# Side-chain swaps in a minibinder against a bacterial YCII-related domain-containing protein

The target was a bacterial YCII-related domain-containing protein.

Target sequence: MENFMIAYYGGNQPSSKEEAMAQMGKWKTWVEGLGKIIVNPGTPLPISKIVTSTSVEVDNDPNAMKGFAVVRAESIEAAIEIAKSDPFLENGGKIRVSQMIEMT

Starting minibinder sequence: SLSPPLQEALDTFEELMEAGKQEEAFDYLMDMVEKQADSDPEELMELRDLALRVARENADDVEDNMQDLDFFLAYIIGQQKERAAQ

A model of the two together, with the target as the first chain:
Amino acid sequence: MENFMIAYYGGNQPSSKEEAMAQMGKWKTWVEGLGKIIVNPGTPLPISKIVTSTSVEVDNDPNAMKGFAVVRAESIEAAIEIAKSDPFLENGGKIRVSQMIEMT
Amino acid sequence: SLSPPLQEALDTFEELMEAGKQEEAFDYLMDMVEKQADSDPEELMELRDLALRVARENADDVEDNMQDLDFFLAYIIGQQKERAAQ
């Protein structure tokens, strides 16, 4: 069993509060259905800044990561099947699935 | 510090939470944030952090409503970014 980061990119912006809350509700139901597979349900990442040795700037890149989650799976292939079931994909979203190295 | 409209919203949120009206309190706060949808994102996060403190001081089971507020704030900030990009 390994941990995999699910990173969220893109997706059509909801056109209303009602649509946004409905998409969130569907995602919450999906997370609940996964149960112990979810290691960390993550958060949205609406505010980001880019830090260098000399600057701090607001990150308004439309291609920036919008949120994340962490799942536990037997393999990257199993983690990909979990990601394929994520309702985020229904609205033009993309998911990066990355194996997390266990540091000792 | 919060702008006057958001400070007033937080004060009313606190009154509702103290009265045990958690669902009404969170619905009210989200409605007030929507009316202030052009607020600075960092001010919205300050409001979020203050609302969490108020909620935890007054109730035990606030995480589901806090998750709703957090997703709603992300939606508001996302809409600001989309308008700015047009």
């Amino acid at each position: 069993m390994e941990n995999f980061m699910i990173a969220y990119y893109g997706g059509n912006q909801p056109s209303s509060k009602e649509e946004a809350m409905a998409q969130m509700g569907k995602w919450k139901t999906w997370v609940e259905g996964l149960g112990k597979i979810i290691v960390n349900p993550g958060t949205p990442l609406p505010i980001s800044k880019i830090v260098t040795s000399t600057s701090v700037e607001v990150d308004n890149d439309p291609n920036a990561m919008k949120g994340f989650a962490v799942v536990r799976a037997e393999s990257i292939e199993a983690a990909i099947e979990i990601a394929k079931s994520d309702p985020f994909l229904e609205n033009g979203g993309k998911i990066r699935v990355s194996q997390m190295i266990e540091m000792t | 510090s919060l702008s006057p409209p958001l400070q007033e919203a937080l004060d009313t949120f606190e009154e509702l939470m103290e009265a045990g009206k958690q669902e009404e309190a969170f619905d009210y706060l989200m409605d007030m944030v929507e009316k202030q949808a052009d607020s600075d994102p960092e001010e919205l996060m300050e409001l979020r952090d203050l609302a969490l403190r108020v909620a935890r001081e007054n109730a035990d089971d606030v995480e589901d409503n806090m998750q709703d507020l957090d997703f709603f704030l992300a939606y508001i900030i996302g809409q600001q970014k989309e308008r700015a990009a047009q």

All structures and outcomes described here were predicted computationally, and none was tested in the laboratory.

## D68Q + F71M

The first variant altered helix 4 of the binder, where D68 formed a salt bridge with target K28 and lay against M21 and M24, while F71 contacted target M24, W27 and P44. It ranked lower than the starting sequence, which remained the working design. Q68 lost the salt bridge and only grazed the methionines, and M71 no longer reached W27. Either loss could have contributed.

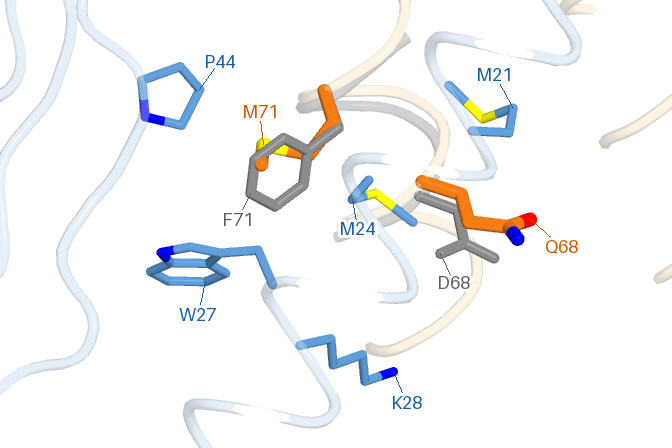
D68Q + F71M near target M21, M24, W27, K28 and P44, with old side chains gray, new ones orange and target residues blue. Throughout, dashed lines are the polar contacts of just the one model drawn; a bond that most other predictions lack is treated as absent in the text.

## E63R + F71A + F72V

On the same helix, E63 had no stable target contact, F71 touched target M24, W27 and P44, and F72 lay against target K17 and M21. Predicted affinity was higher with these swaps, and the variant became the working design.

R63 stayed off the interface, A71 sat against M21 and M24, and V72 kept its predecessor's partners. Binder M30 and Y75 gained contacts with target M21 and S15, respectively, although binder D68 lost M24 and A74 lost P44 and P46. Smaller side chains may have let the helix settle more comfortably, but no swap could be credited individually.

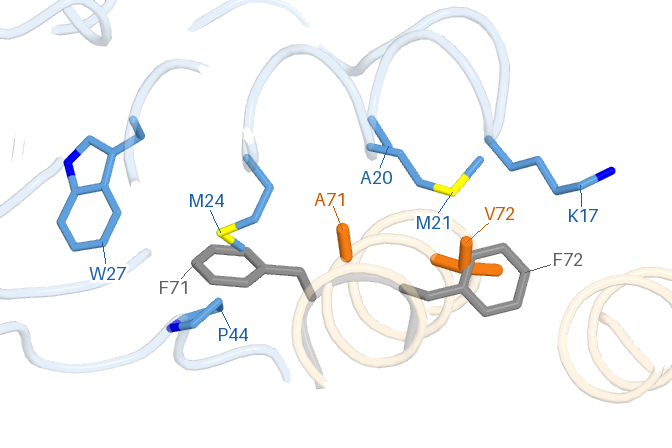
F71A + F72V near target K17, A20, M21, M24, W27 and P44.

## A9V + A71M + I77M

Binder A9, in helix 1, had no regular partner on the target; A71 touched target M21 and M24, and I77, in helix 4, met target P46 and I47. This variant ranked far lower and was discarded. V9 remained out of contact, M71 retained only M24, and M77 kept the same partners. Binder Q67 gained a hydrogen bond to target K28, but the recently acquired contacts of M30 and Y75 disappeared. Restoring bulk at position 71 may have undone the improved fit.

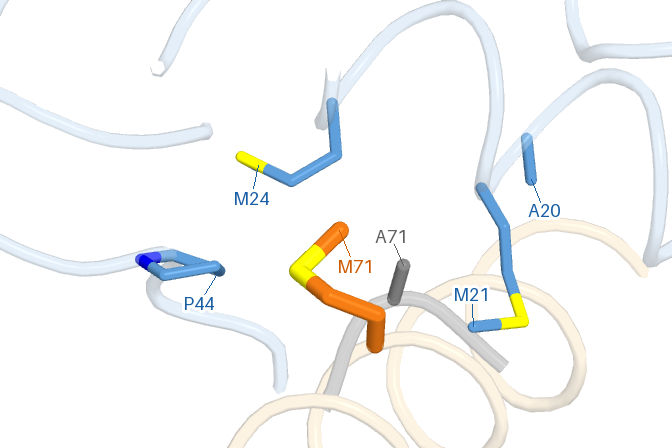
A71M near target A20, M21, M24 and P44.

## D64S + Q79A

In helix 4, binder D64 made no lasting target contact, whereas Q79 rested against target Q13. The pair of swaps was expected to help and was carried into the working design. S64 hydrogen-bonded to target K28, including through the backbone, A79 only brushed Q13, and binder D70 gained contact with target P44. Serine's small, polar side chain plausibly suited the approach to K28, although trimming position 79 may also have mattered.

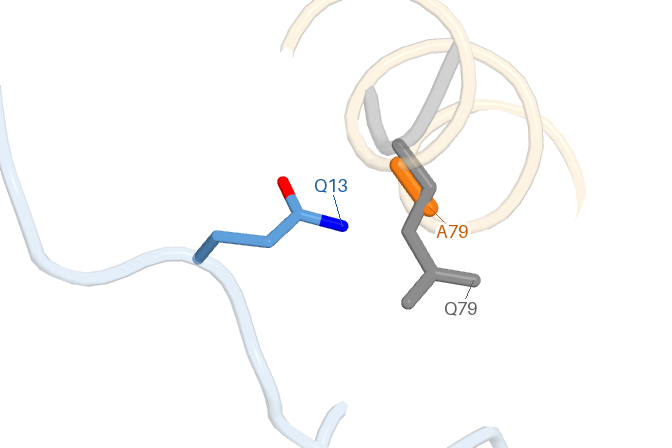
Q79A beside target Q13.

## E34F + E42D

Binder E34, in helix 2, lay against target K17, and E42, in helix 3, formed a salt bridge with target K49. Predicted affinity was much lower, so neither swap was kept. F34 still touched K17, but D42 made only glancing contact with target I47 and K49. Binder Q67, D70 and Y75 also lost contacts. Aspartate was probably too short to sustain the bridge, while phenylalanine removed a negative charge beside a lysine.

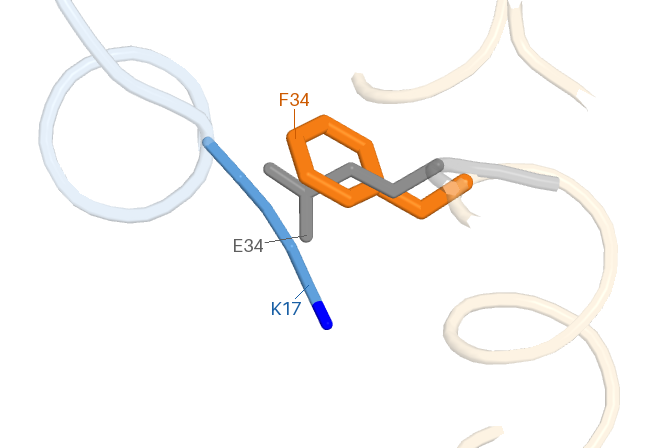
E34F beside target K17.

## A71W + V72D + Y75L

Binder A71 touched target M24, and V72 touched target K17 and M21. Further along helix 4, Y75 lay across target P14, S15, S16, K17 and A20, with a backbone hydrogen bond to Q13. The variant ranked far below the working design. It could not be placed reliably on the target, leaving its contacts unknown. Crowding by tryptophan, a charge beside methionine and loss of the tyrosine ring were all possible causes.

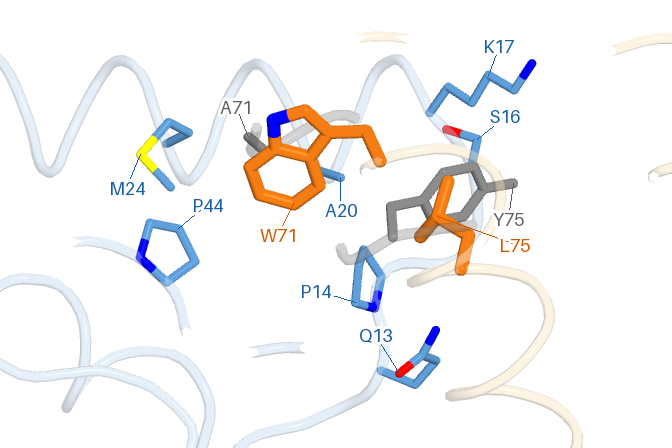
A71W + Y75L with target Q13, P14, S16, K17, A20, M24 and P44.

## D68Q + D70N

These swaps neutralized two acidic residues in helix 4: D68, which paired with target K28 and touched M21, and D70, which contacted target P44. They were expected to hurt substantially and were dropped. Q68 kept M21 but lost the salt bridge, and N70 had no consistent partner. Binder S64 lost its backbone hydrogen bond to K28, although Q67 gained a hydrogen bond there. Neutral amides apparently compensated poorly for negative charge near this lysine.

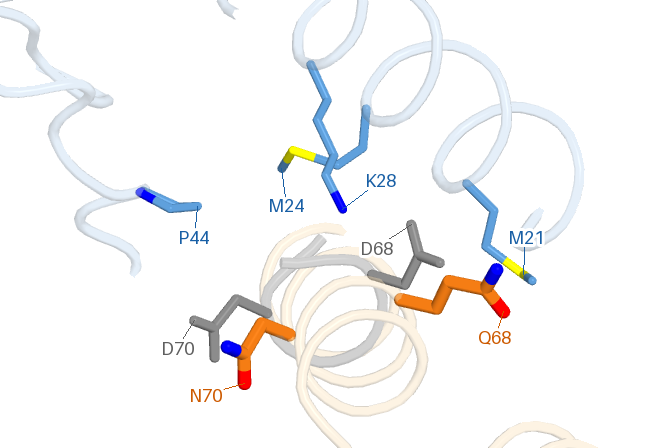
D68Q + D70N near target M21, M24, K28 and P44.

## M30Y + V72M + A79T

Binder M30, in helix 2, leaned on target M21, V72 met target K17 and M21, and A79 skimmed target Q13. Predicted affinity was lower than for the working design. T79 gained a hydrogen bond to Q13 and M72 kept the same neighbors, but Y30 disengaged, and binder D31 lost its salt bridge to target K17. The losses along helix 2 may have outweighed the new bond.

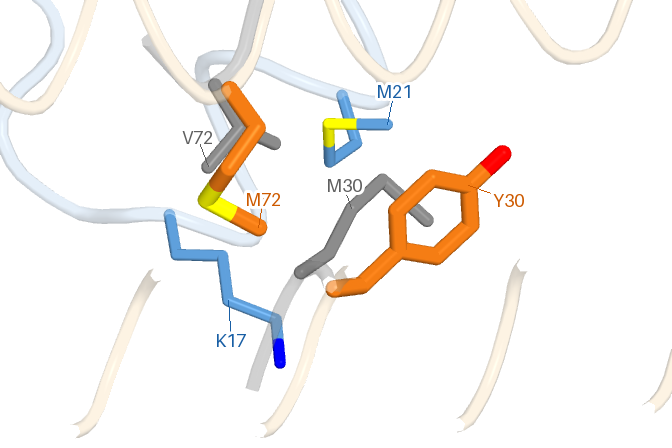
M30Y + V72M near target K17 and M21.

## Q67Y + A71N + I77M

Along helix 4, Q67 contacted target M24 and K28, A71 also met M24, and I77 rested on target P46 and I47. The combination ranked much lower and was set aside. Y67 now touched target W27, K28 and P41; N71 contacted target A20 and M24 and hydrogen-bonded to the A20 backbone; M77 kept its partners. Although binder Y75 lost target S15, the contacts did not readily explain so large a decline.

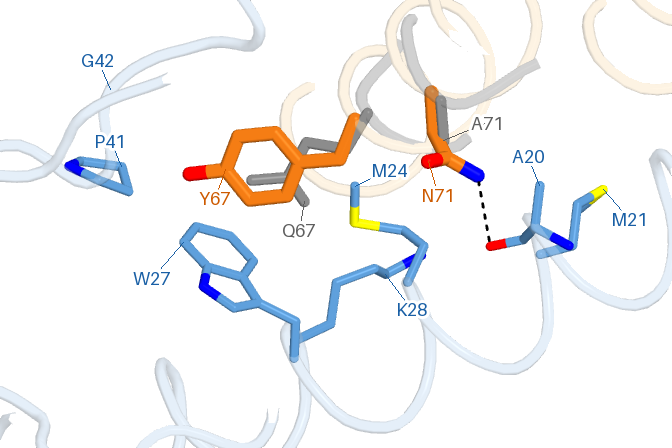
Q67Y + A71N near target A20, M24, W27, K28 and P41.

## Y75L + K81Y

Binder Y75 covered target Q13 through K17 and A20, while K81, later in helix 4, hydrogen-bonded to the backbone of target P46. Predicted affinity was far lower, and the working design stood. L75 kept the backbone bond to Q13 but lost S15 and K17, and Y81 exchanged the P46 bond for contact with target V58 and N60. Leucine probably could not replace the broad aromatic surface, though the lost lysine bond offered another explanation.

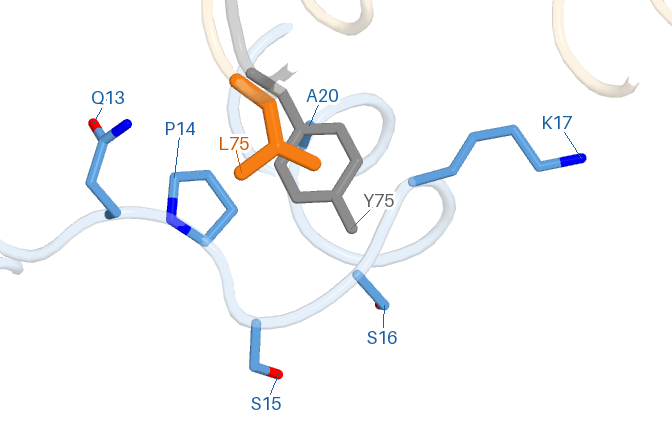
Y75L near target Q13, P14, S15, S16, K17 and A20.

## P41M + D68V

The binder's P41, in helix 3, sat against target I47, and D68 engaged target M21 and K28. This variant ranked lower and was not retained. M41 and V68 preserved the contacts with I47 and M21, but the salt bridge vanished and binder Q67 lost target M24. The result again suggested a role for the charge at position 68, without excluding a cost from replacing proline.

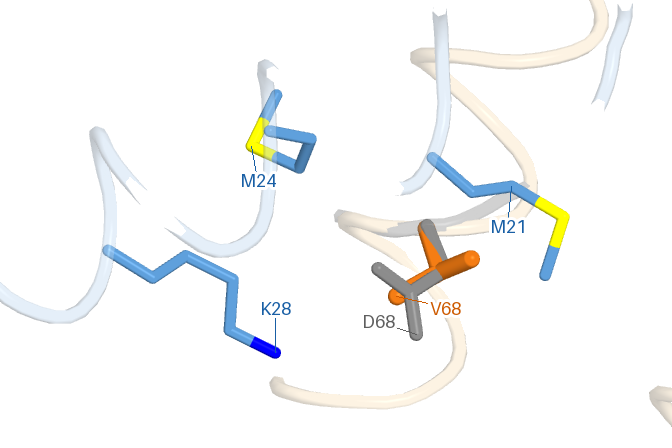
D68V near target M21, M24 and K28.

## E23D + M32Q

Neither E23 nor M32, both in binder helix 2, consistently touched the target. Predicted affinity was essentially unchanged, and the working design was left as it was. D23 and Q32 also stayed clear of the target, which probably explained their tolerance.

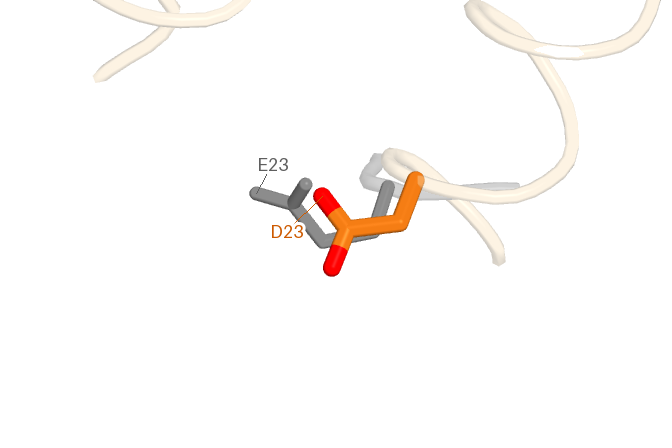
E23D, with no target residue near enough to be shown.

## D27K + I76V + E82Q

Binder D27, in helix 2, and I76, in helix 4, lacked stable target contacts, whereas E82 lay against target Q13. The variant ranked about level with the working design and was not adopted. K27 and V76 remained uninvolved, and Q82 still touched Q13, suggesting that this contact did not require a negative charge.

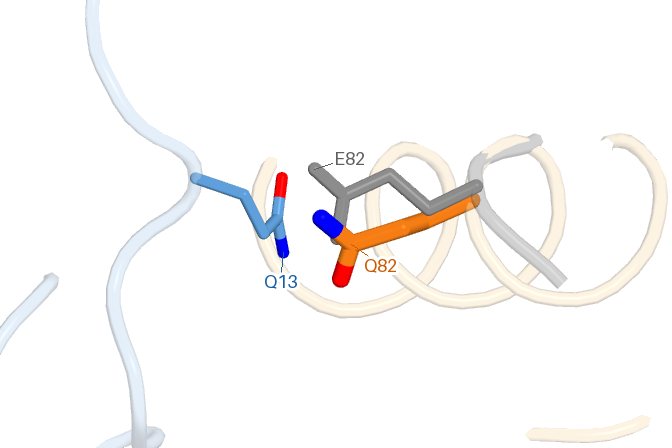
E82Q beside target Q13.

## I77M + K81F

Both binder positions faced the same target loop, with I77 against P46 and I47, and K81 bonded to the P46 backbone. The swaps were expected to hurt and were not carried forward. M77 retained only P46, while F81 scarcely reached target N60. A phenylalanine side chain cannot donate lysine's hydrogen bond, and this loss, the reduced contact with I47, or both probably accounted for the decline.

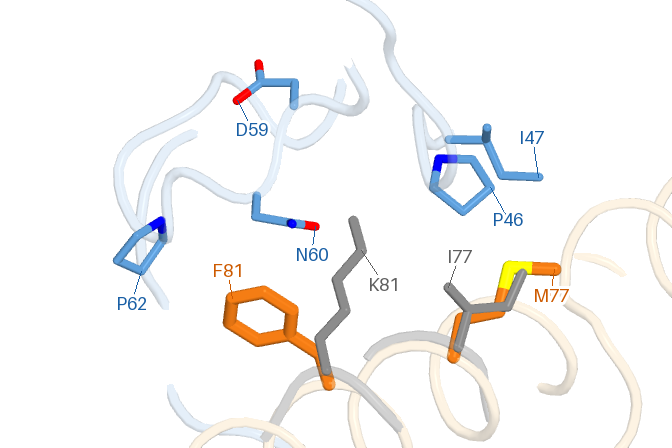
I77M + K81F near target P46, I47, D59, N60 and P62.

## D68L + Y75L + G78T

In helix 4, D68 engaged target M21 and K28, Y75 spanned target Q13 through K17 and A20, and G78 lightly touched Q13. Predicted affinity was far below that of the working design. No dependable bound arrangement emerged, so contacts could not explain the result. Removing both the acid and the aromatic ring may have weakened separate parts of the interface at once.

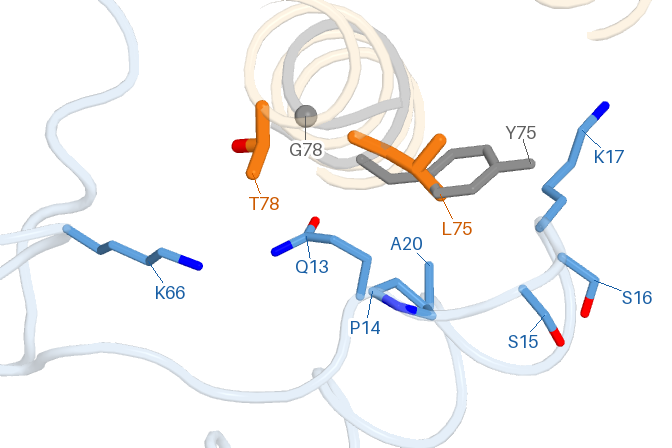
Y75L + G78T with target Q13 through K17, A20 and K66.

## D70N + Y75L + I77M

Binder D70 touched target P44, Y75 lay along target Q13 through K17 and A20, and I77 met target P46 and I47. The variant ranked far lower, leaving the working design in place. N70 only grazed P44, L75 lost S15 and the backbone bond to Q13, and M77 kept its partners. Binder E82 also lost Q13. Every variant containing Y75L had fared much worse, which implicated the tyrosine, although that swap was never made alone.

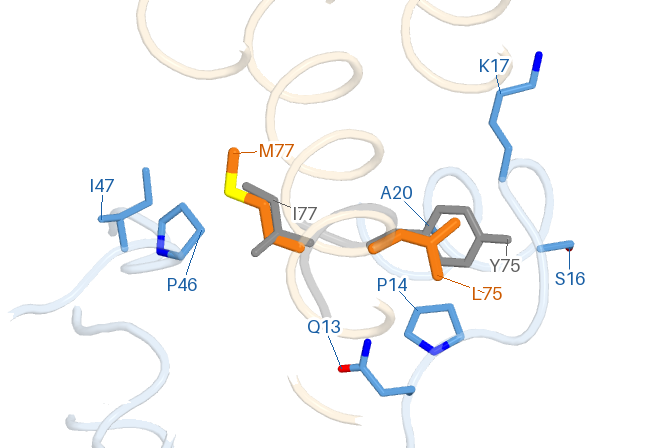
Y75L + I77M near target Q13, P14, S16, K17, A20, P46 and I47.

## M45W + G78T + E82H

Binder M45, in helix 3, rested on target P46 and I47; in helix 4, G78 skirted target Q13 and E82 lay against it. These swaps were expected to hurt considerably and were rejected. W45 kept only I47, T78 made fuller contact with Q13, and H82 largely withdrew from it. Rigid tryptophan may have fitted the loop less well than flexible methionine, though the changes around Q13 could also have contributed.

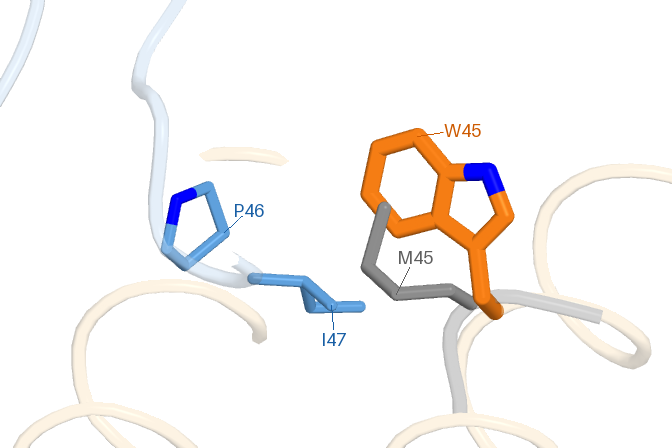
M45W near target P46 and I47.

## E63R + D64S + F71A + F72V + Q79A

The best design overall combined these five swaps. It ranked far higher than the starting sequence, and its interface was predicted with confidence.

Final sequence: SLSPPLQEALDTFEELMEAGKQEEAFDYLMDMVEKQADSDPEELMELRDLALRVARENADDVRSNMQDLDAVLAYIIGAQKERAAQ

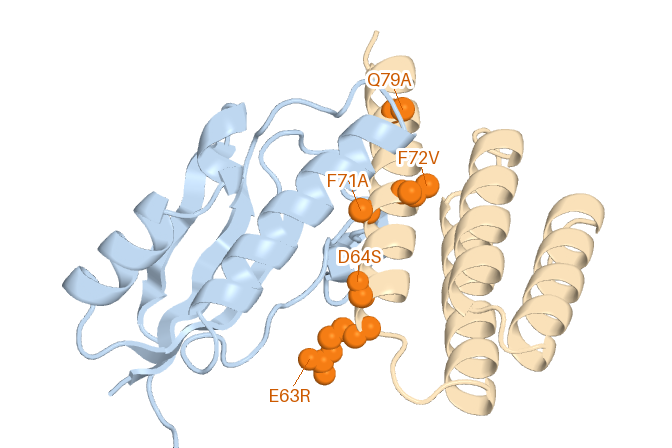
The final complex, with the target pale blue, the binder pale orange and side chains that differ from the start as orange spheres.

The predictions favored an interface carried mainly by binder helix 4. Small nonpolar residues, A71 and V72, suited the surface around target M21 and M24, whereas the broad ring of Y75 suited the stretch from target Q13 to A20. The target's lysines were met by acidic or polar binder residues: K28 by D68 and S64, K17 by D31 and E34, and K49 by the long side chain of E42. Nonpolar binder P41, M45 and I77 covered the target loop at P46 and I47, binder K81 donated a hydrogen bond to its backbone, and binder M30 rested on target M21.

Because the swaps came in groups, preferences at single positions remained inferences. With that caution, the predictions disfavored enlarging binder position 71, neutralizing D68, shortening E42, replacing Y75 with leucine or I77 with methionine, and introducing aromatic residues at positions 30, 34, 45, 67 or 81. They favored keeping the salt bridges and the tyrosine, with compact side chains facing the target's methionines.